# Fitting a minibinder to a mixed-charge surface on an RNA-binding protein

The chemical problem at this site is that greasy and charged groups sit side by side. The target, an RNA-binding protein from Variovorax (possibly just one domain of it), presents a tryptophan and several aliphatic side chains among arginines, an aspartate-rich loop and a C-terminal tail. A binder has to cover the nonpolar parts without stranding the charges.

Target sequence: MARLWLGNVESGVSEEEIGTFLMKFGFPAFSELQHVADDGSPLAVIVDFSNVDSEALRNLKERIHDLYWGKGRIVARVLKDDLA

Starting minibinder, 93 residues: HKLSKKQRKEQKRKNKIFVKRLKKSFGLSDKKAKKAVKILKNNLKSSKAFKKAGIKVAKLLNVKPRLLGYDDGFIALFIDPKTGKSVSQEFKN

In silico complex, binder last:
Amino acid sequence: MARLWLGNVESGVSEEEIGTFLMKFGFPAFSELQHVADDGSPLAVIVDFSNVDSEALRNLKERIHDLYWGKGRIVARVLKDDLA
Amino acid sequence: HKLSKKQRKEQKRKNKIFVKRLKKSFGLSDKKAKKAVKILKNNLKSSKAFKKAGIKVAKLLNVKPRLLGYDDGFIALFIDPKTGKSVSQEFKN
């Protein structure tokens, strides 16, 4: 299992749209997506991939990090640790 | 590990926005929100330092933390259990 943080996603973008965007850039279908609740800032999500190792995900992340999507440049980070 | 001049300026801009989000979402004074960000930004040298800083901030703000690491930095997510509101920020190192 590997986990991706996506930040600065325009509010109102659906889970389906996120999955479609990621698959366009060669990501597999995600197994789970968690929204970070936000009070008017751009959306952030954590995306889980059950059948991808972290190294493969790091290569795929480079395709989308800092790419324009909607009004801004998305932030993509491969998560290493859940510290707390 | 030294951020460029451009990267340092961008991080300062992000930190100012984060102060505003903390104030708005958690009803914090300017002083308390700035203190929280100062604690986090000064503790990026290791996972242990960031974890301790994030827990300290969570106690200061009376919120629940979720603290995450990636290759080049850390993410702090804070959730107010009373309202369900959350705020997050990345801190690149």
């Amino acid at each position: 299992m590997a986990r991706l943080w996506l930040g600065n996603v325009e509010s109102g973008v659906s889970e389906e749209e996120i999955g479609t965007f990621l698959m366009k850039f060669g990501f597999p279908a995600f197994s789970e997506l968690q929204h970070v609740a936000d009070d008017g800032s751009p959306l952030a999500v954590i995306v889980d991939f059950s059948n991808v190792d972290s190294e493969a995900l790091r290569n795929l992340k480079e395709r989308i990090h800092d790419l324009y999507w909607g009004k801004g440049r998305i932030v993509a980070r491969v998560l290493k640790d859940d510290l707390a | 590990h030294k951020l460029s001049k451009k990267q340092r300026k961008e991080q300062k801009r992000k930190n100012k926005i984060f102060v505003k989000r903390l104030k708005k979402s958690f009803g914090l004074s300017d002083k308390k929100a700035k203190k929280a960000v100062k604690i986090l930004k000064n503790n990026l040298k290791s996972s242990k330092a960031f974890k301790k800083a994030g827990i300290k901030v969570a106690k200061l703000l009376n919120v629940k933390p979720r603290l995450l690491g990636y290759d080049d930095g850390f993410i702090a997510l804070f959730i107010d259990p009373k309202t369900g509101k959350s705020v997050s920020q990345e801190f690149k190192n």

All the structures here, and every reported gain, loss or lack of effect, are computational estimates rather than measurements. Each mutant is made from the best design so far, which I call the parent sequence. Mutations are always in the binder, and target residues are marked as such.

## The first helix and the contacts along the target's tail

R21K alters a first-helix arginine that only brushes the target's D39, S41 and P42. What R21K does, basically, is leave predicted binding as it was. The lysine grazes just the target's S41, probably a minor difference at so peripheral a position. The parent sequence stays.

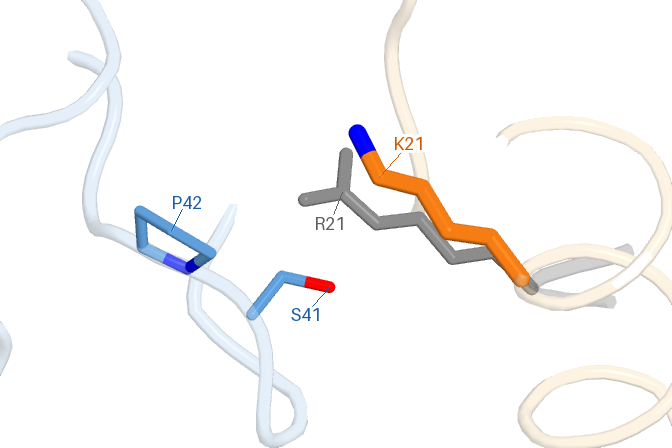
R21K beside target S41 and P42, with the old side chain gray, the new one orange and target residues blue. These views use one predicted model apiece and draw its polar contacts as dashes; a bond that most other predictions lack is treated as absent in the text.

D71N/I75T changes a loop aspartate that packs and forms a salt bridge with the target's R58, plus a second-strand isoleucine resting on the target's W5. The pair severely compromises predicted affinity and is dropped. T75 still meets the tryptophan, but N71 hardly reaches target R58 or K80. Losing the ion pair is a plausible cause, though the smaller, more polar threonine could share the blame.

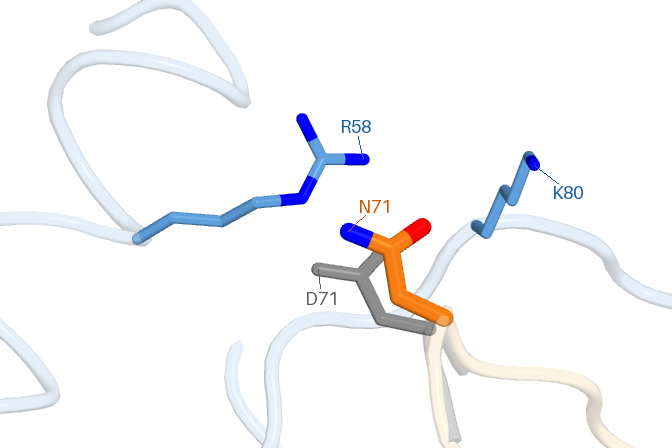
D71N with target R58 and K80.

K24N/L68K replaces a helix lysine that skims the target's D39 and a first-strand leucine lying against target W5, L79 and D82. The change is neutral for predicted binding, so it is not kept. N24 makes no steady contact, while K68 retains the leucine's packing partners and adds a salt bridge to target D82. Lysine's hydrocarbon stem can apparently stand in for leucine, and lost hydrogen bonds from binder S25 and R66 may offset the new bridge.

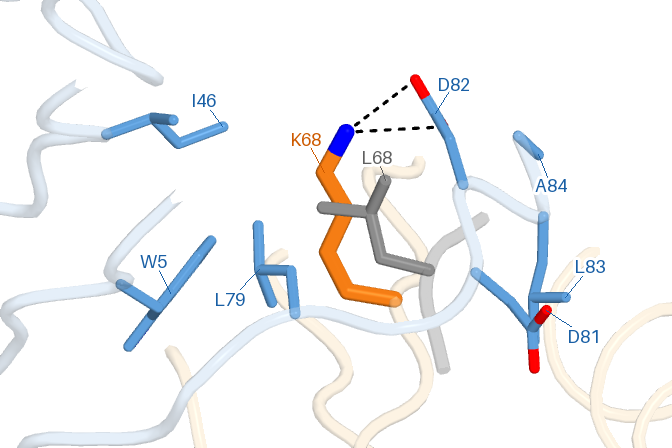
L68K among target W5, L79, D82 and their neighbors.

Y70R swaps out a first-strand tyrosine that leans on the target's R77. In the model, this basically leaves binding where it was, and the parent sequence stands. R70 packs against target R77 and L79, and binder D71 gains a backbone hydrogen bond to target V78. Those additions may balance the cost of bringing two positive charges together.

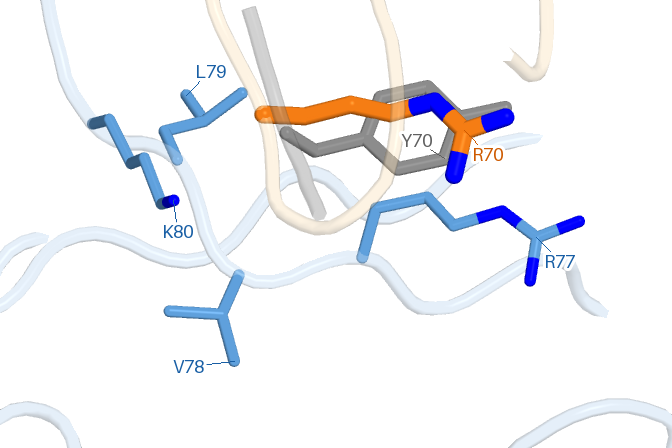
Y70R next to target R77, V78, L79 and K80.

Y70D/I75V changes that same tyrosine on target R77, along with the isoleucine on target W5. These mutations badly compromise predicted affinity and are discarded. The mutant cannot be placed reliably on the target, so there are no contacts to interpret. Both side chains shrink, which might remove needed packing, but their effects cannot be separated. Placing an acid near an arginine is evidently no guarantee.

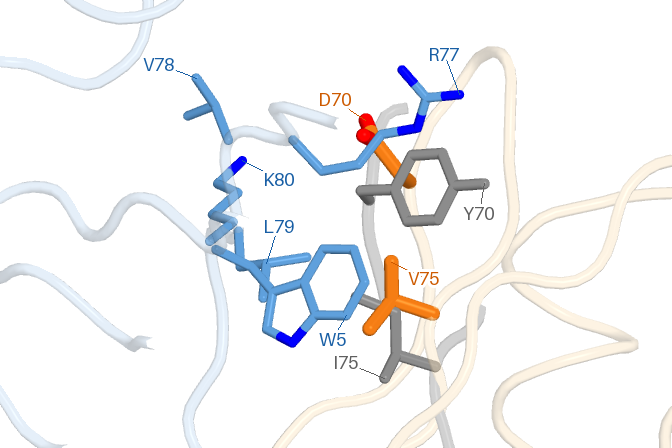
Y70D/I75V with target W5, R77 and L79.

L68H/G69Y takes the leucine on target W5, L79 and D82 together with the adjacent glycine, whose backbone hydrogen-bonds to target K80 and D81. The change hurts predicted binding and is left behind. H68 touches target L79 and hydrogen-bonds to D82 but leaves the tryptophan. Y69 packs on target K80 and L83, keeping only the K80 backbone bond, and binder R66 loses its salt bridge. Two rings may be too much for this stretch, though either alone could be responsible.

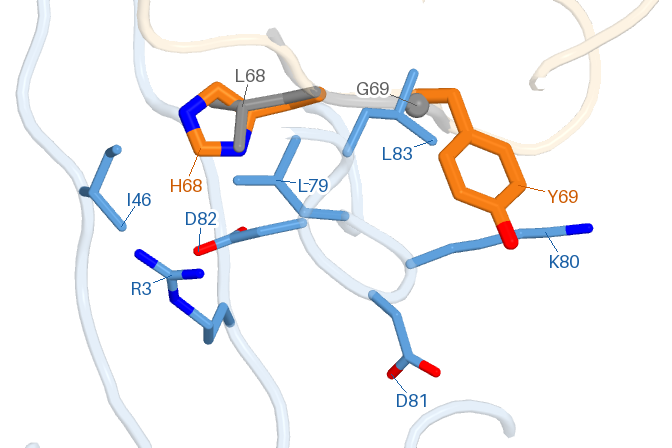
L68H/G69Y against the target's tail from L79 to L83.

## The binder's sheet across the target's strands

R66E reverses the charge of a first-strand arginine that hydrogen-bonds to target Q34 and pairs with target D82, while sitting close to the target's positive R3. What R66E does is reduce predicted binding, so the arginine stays. The glutamate only grazes target Q34 and A84. Relieving the repulsion from target R3 apparently does not repay the loss of two polar interactions.

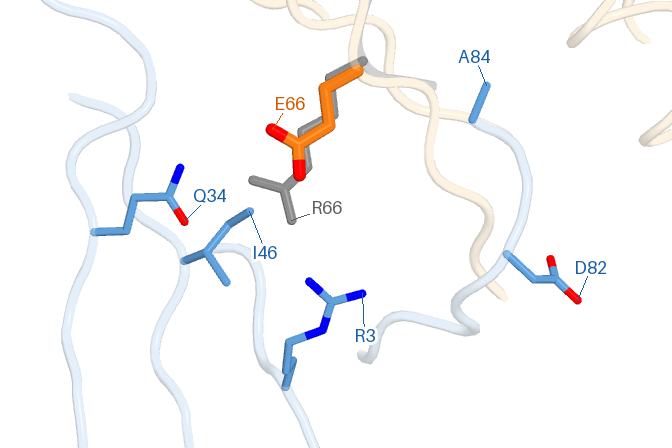
R66E near target R3, Q34, D82 and A84.

S88Y replaces a third-strand serine that touches the target's W5. The mutation boosts predicted affinity, and this mutant becomes the parent sequence. Y88 packs against target W5, A37, S41, P42 and A44. It hydrogen-bonds to the backbone of target N8 and P42, and its own backbone bonds to target S41. Binder R21 also settles onto target P42. Tyrosine likely suits this spot because its ring covers nonpolar surface that serine cannot reach, while its hydroxyl can satisfy exposed backbone groups.

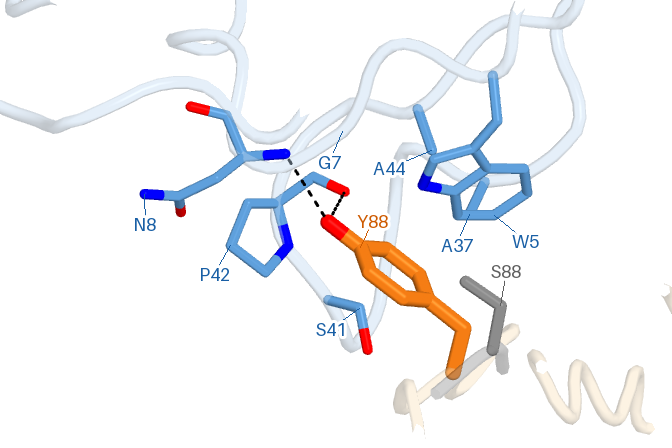
S88Y with target W5, N8, A37, S41, P42 and A44.

L67Y/L77R changes two binder leucines. First-strand L67 packs on target A84 and makes backbone hydrogen bonds with target L83 and A84, while second-strand L77 rests on target V36. The change hurts predicted binding heavily and is not carried forward. Y67 packs on target L83 but loses the backbone bonds and the A84 contact. The new arginine still touches target V36 and hydrogen-bonds to target Q34, which binder R66 releases. A poorer fit at the tail or a charge on a nonpolar patch could each explain the result.

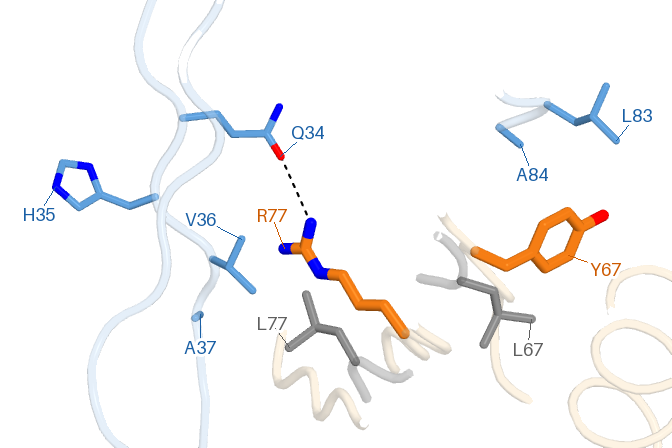
L67Y/L77R with target Q34, V36, L83 and A84.

## Around the target's L83 and A84

L67M changes only the leucine that holds the target's last two residues. What it does, basically, is leave expected binding unchanged, and the parent sequence keeps leucine. M67 packs on both target L83 and A84, although the backbone bonds to them disappear, as does the one from binder G69 to target D81. A flexible aliphatic chain seems able to compensate through packing.

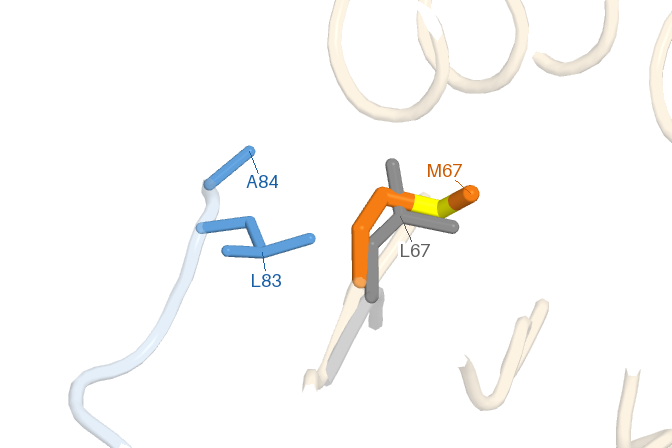
L67M beside target L83 and A84.

L67W puts tryptophan in place of that same leucine on the tip of the target's tail. The mutation compromises predicted affinity and is set aside. W67 scarcely meets target L83, binder K51 loses its contact there, and binder R66 loses its bridge to target D82. Since methionine is tolerated, the likely trouble is a broad, rigid ring that cannot nestle against the tail.

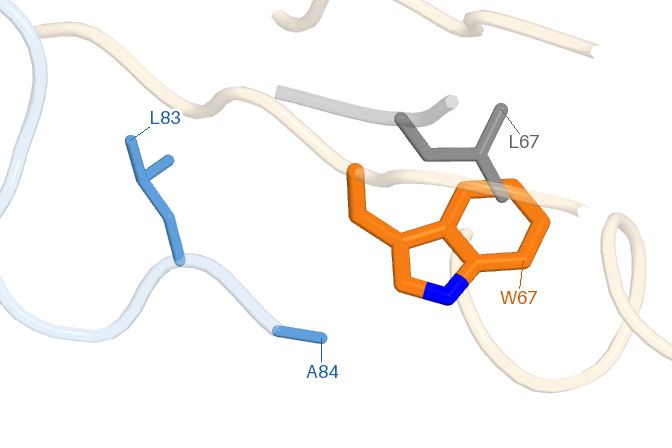
L67W beside target L83 and A84.

S47E alters a third-helix serine that packs against target L83. The change is neutral for computed binding and is not adopted. E47 keeps that contact and forms a salt bridge with target K80, while binder G69 loses its backbone bond to target D81. The two may cancel, and an exposed ion pair often earns little because both charges are already well hydrated.

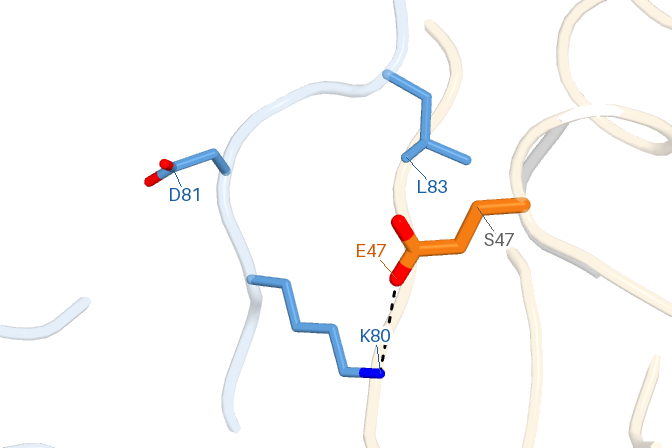
S47E with target K80, D81 and L83.

## The first strand and its surroundings

G69Q/Y70I changes the glycine whose backbone pairs with target K80 and D81, and the tyrosine on target R77. What the pair does is boost predicted binding, giving a new parent sequence that also carries S88Y. Q69 keeps both backbone bonds and adds packing on the same two residues, while I70 maintains the contact with the arginine. Replacing glycine may steady the strand, and β-branched isoleucine favors strand geometry too. Neither mutation is tried alone, so the credit belongs to both together.

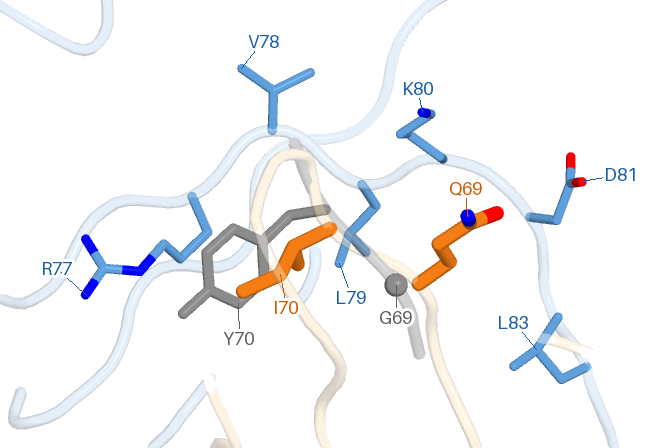
G69Q/Y70I along target R77, L79, K80 and D81.

F74H replaces a second-strand phenylalanine that packs on target L83. The mutation spares predicted affinity without improving it, so phenylalanine remains. H74 makes only glancing contact with that leucine. This piece of packing may be dispensable because binder S47 and K51 also cover it.

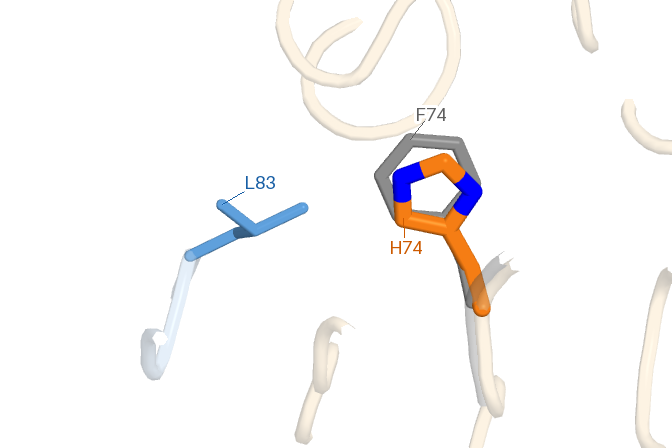
F74H next to target L83.

S47A/D71L removes the hydroxyl from the serine on target L83 and the charge from the aspartate paired with target R58. The change is predicted to hurt binding severely and is dropped. No trustworthy bound arrangement emerges, so contacts cannot explain it. Position 47 tolerates glutamate, and both mutants lacking D71 fare very poorly, which points toward the lost salt bridge. Each carries a second mutation, however, so that remains an inference.

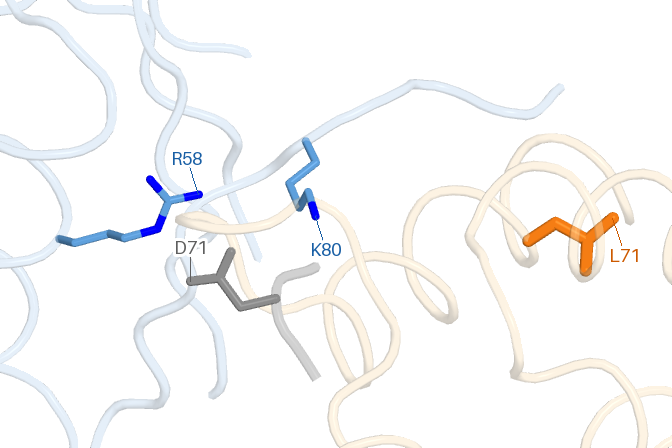
D71L near target R58 and K80, with the mutant laid onto the parent sequence's pose.

R21E/L67Y changes the helix arginine now resting on target P42 and the leucine bonded to target L83 and A84. What this does is sharply reduce predicted binding, and the parent sequence is retained. E21 has no stable contact. Y67 keeps a backbone bond and packing with target L83 but loses A84, and binder S86 loses a backbone bond to target D39. The pattern fits the other aromatic mutants at position 67, although a new negative charge near the target's acidic loop may contribute too.

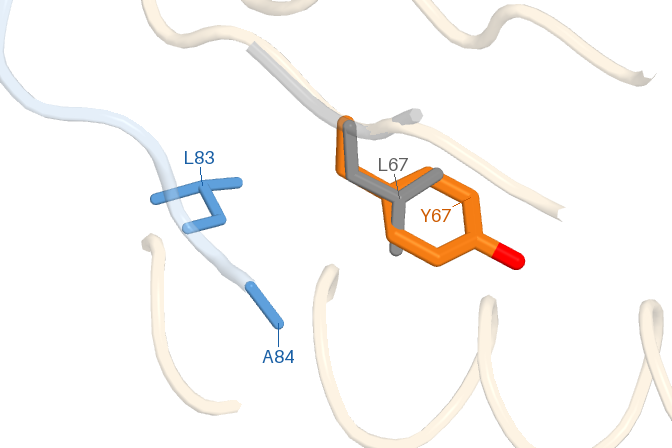
L67Y beside target L83 and A84.

## What this target wants from a binder

The best design overall is G69Q/Y70I/S88Y, which has a confidently modelled interface and is predicted to bind better than the starting design.

Final sequence: HKLSKKQRKEQKRKNKIFVKRLKKSFGLSDKKAKKAVKILKNNLKSSKAFKKAGIKVAKLLNVKPRLLQIDDGFIALFIDPKTGKSVYQEFKN

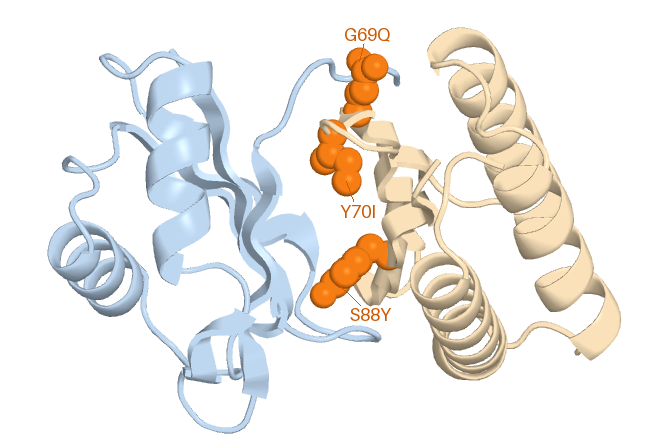
The whole final complex, with the target pale blue, the binder pale orange and side chains that differ from the start as orange spheres.

The predictions favor a binder strand that runs along the target's tail, with backbone hydrogen bonds from positions 67 and 69. They favor leucine or methionine at 67, a chain at 68 that can reach target W5 (leucine, or lysine's stem), and glutamine at 69 paired with isoleucine at 70. On the third strand, tyrosine at 88 gives the one gain traceable to a single mutation, apparently by covering target W5 and bonding to the nearby loop.

Among the charges, the predictions favor keeping binder R66 by target Q34 and, less conclusively, binder D71 against target R58. Binder I75 on target W5 and binder L77 on target V36 are also best left in place, though they are only ever changed alongside other residues. Positions 21, 47 and 74 accept the single substitutions tried, and added salt bridges to the tail bring no net computed benefit.

The models argue against large aromatics at 67 and an acid at 66. With less certainty about which mutation is responsible, they also disfavor neutralizing 71, placing rings at both 68 and 69, and shrinking 70 and 75 together.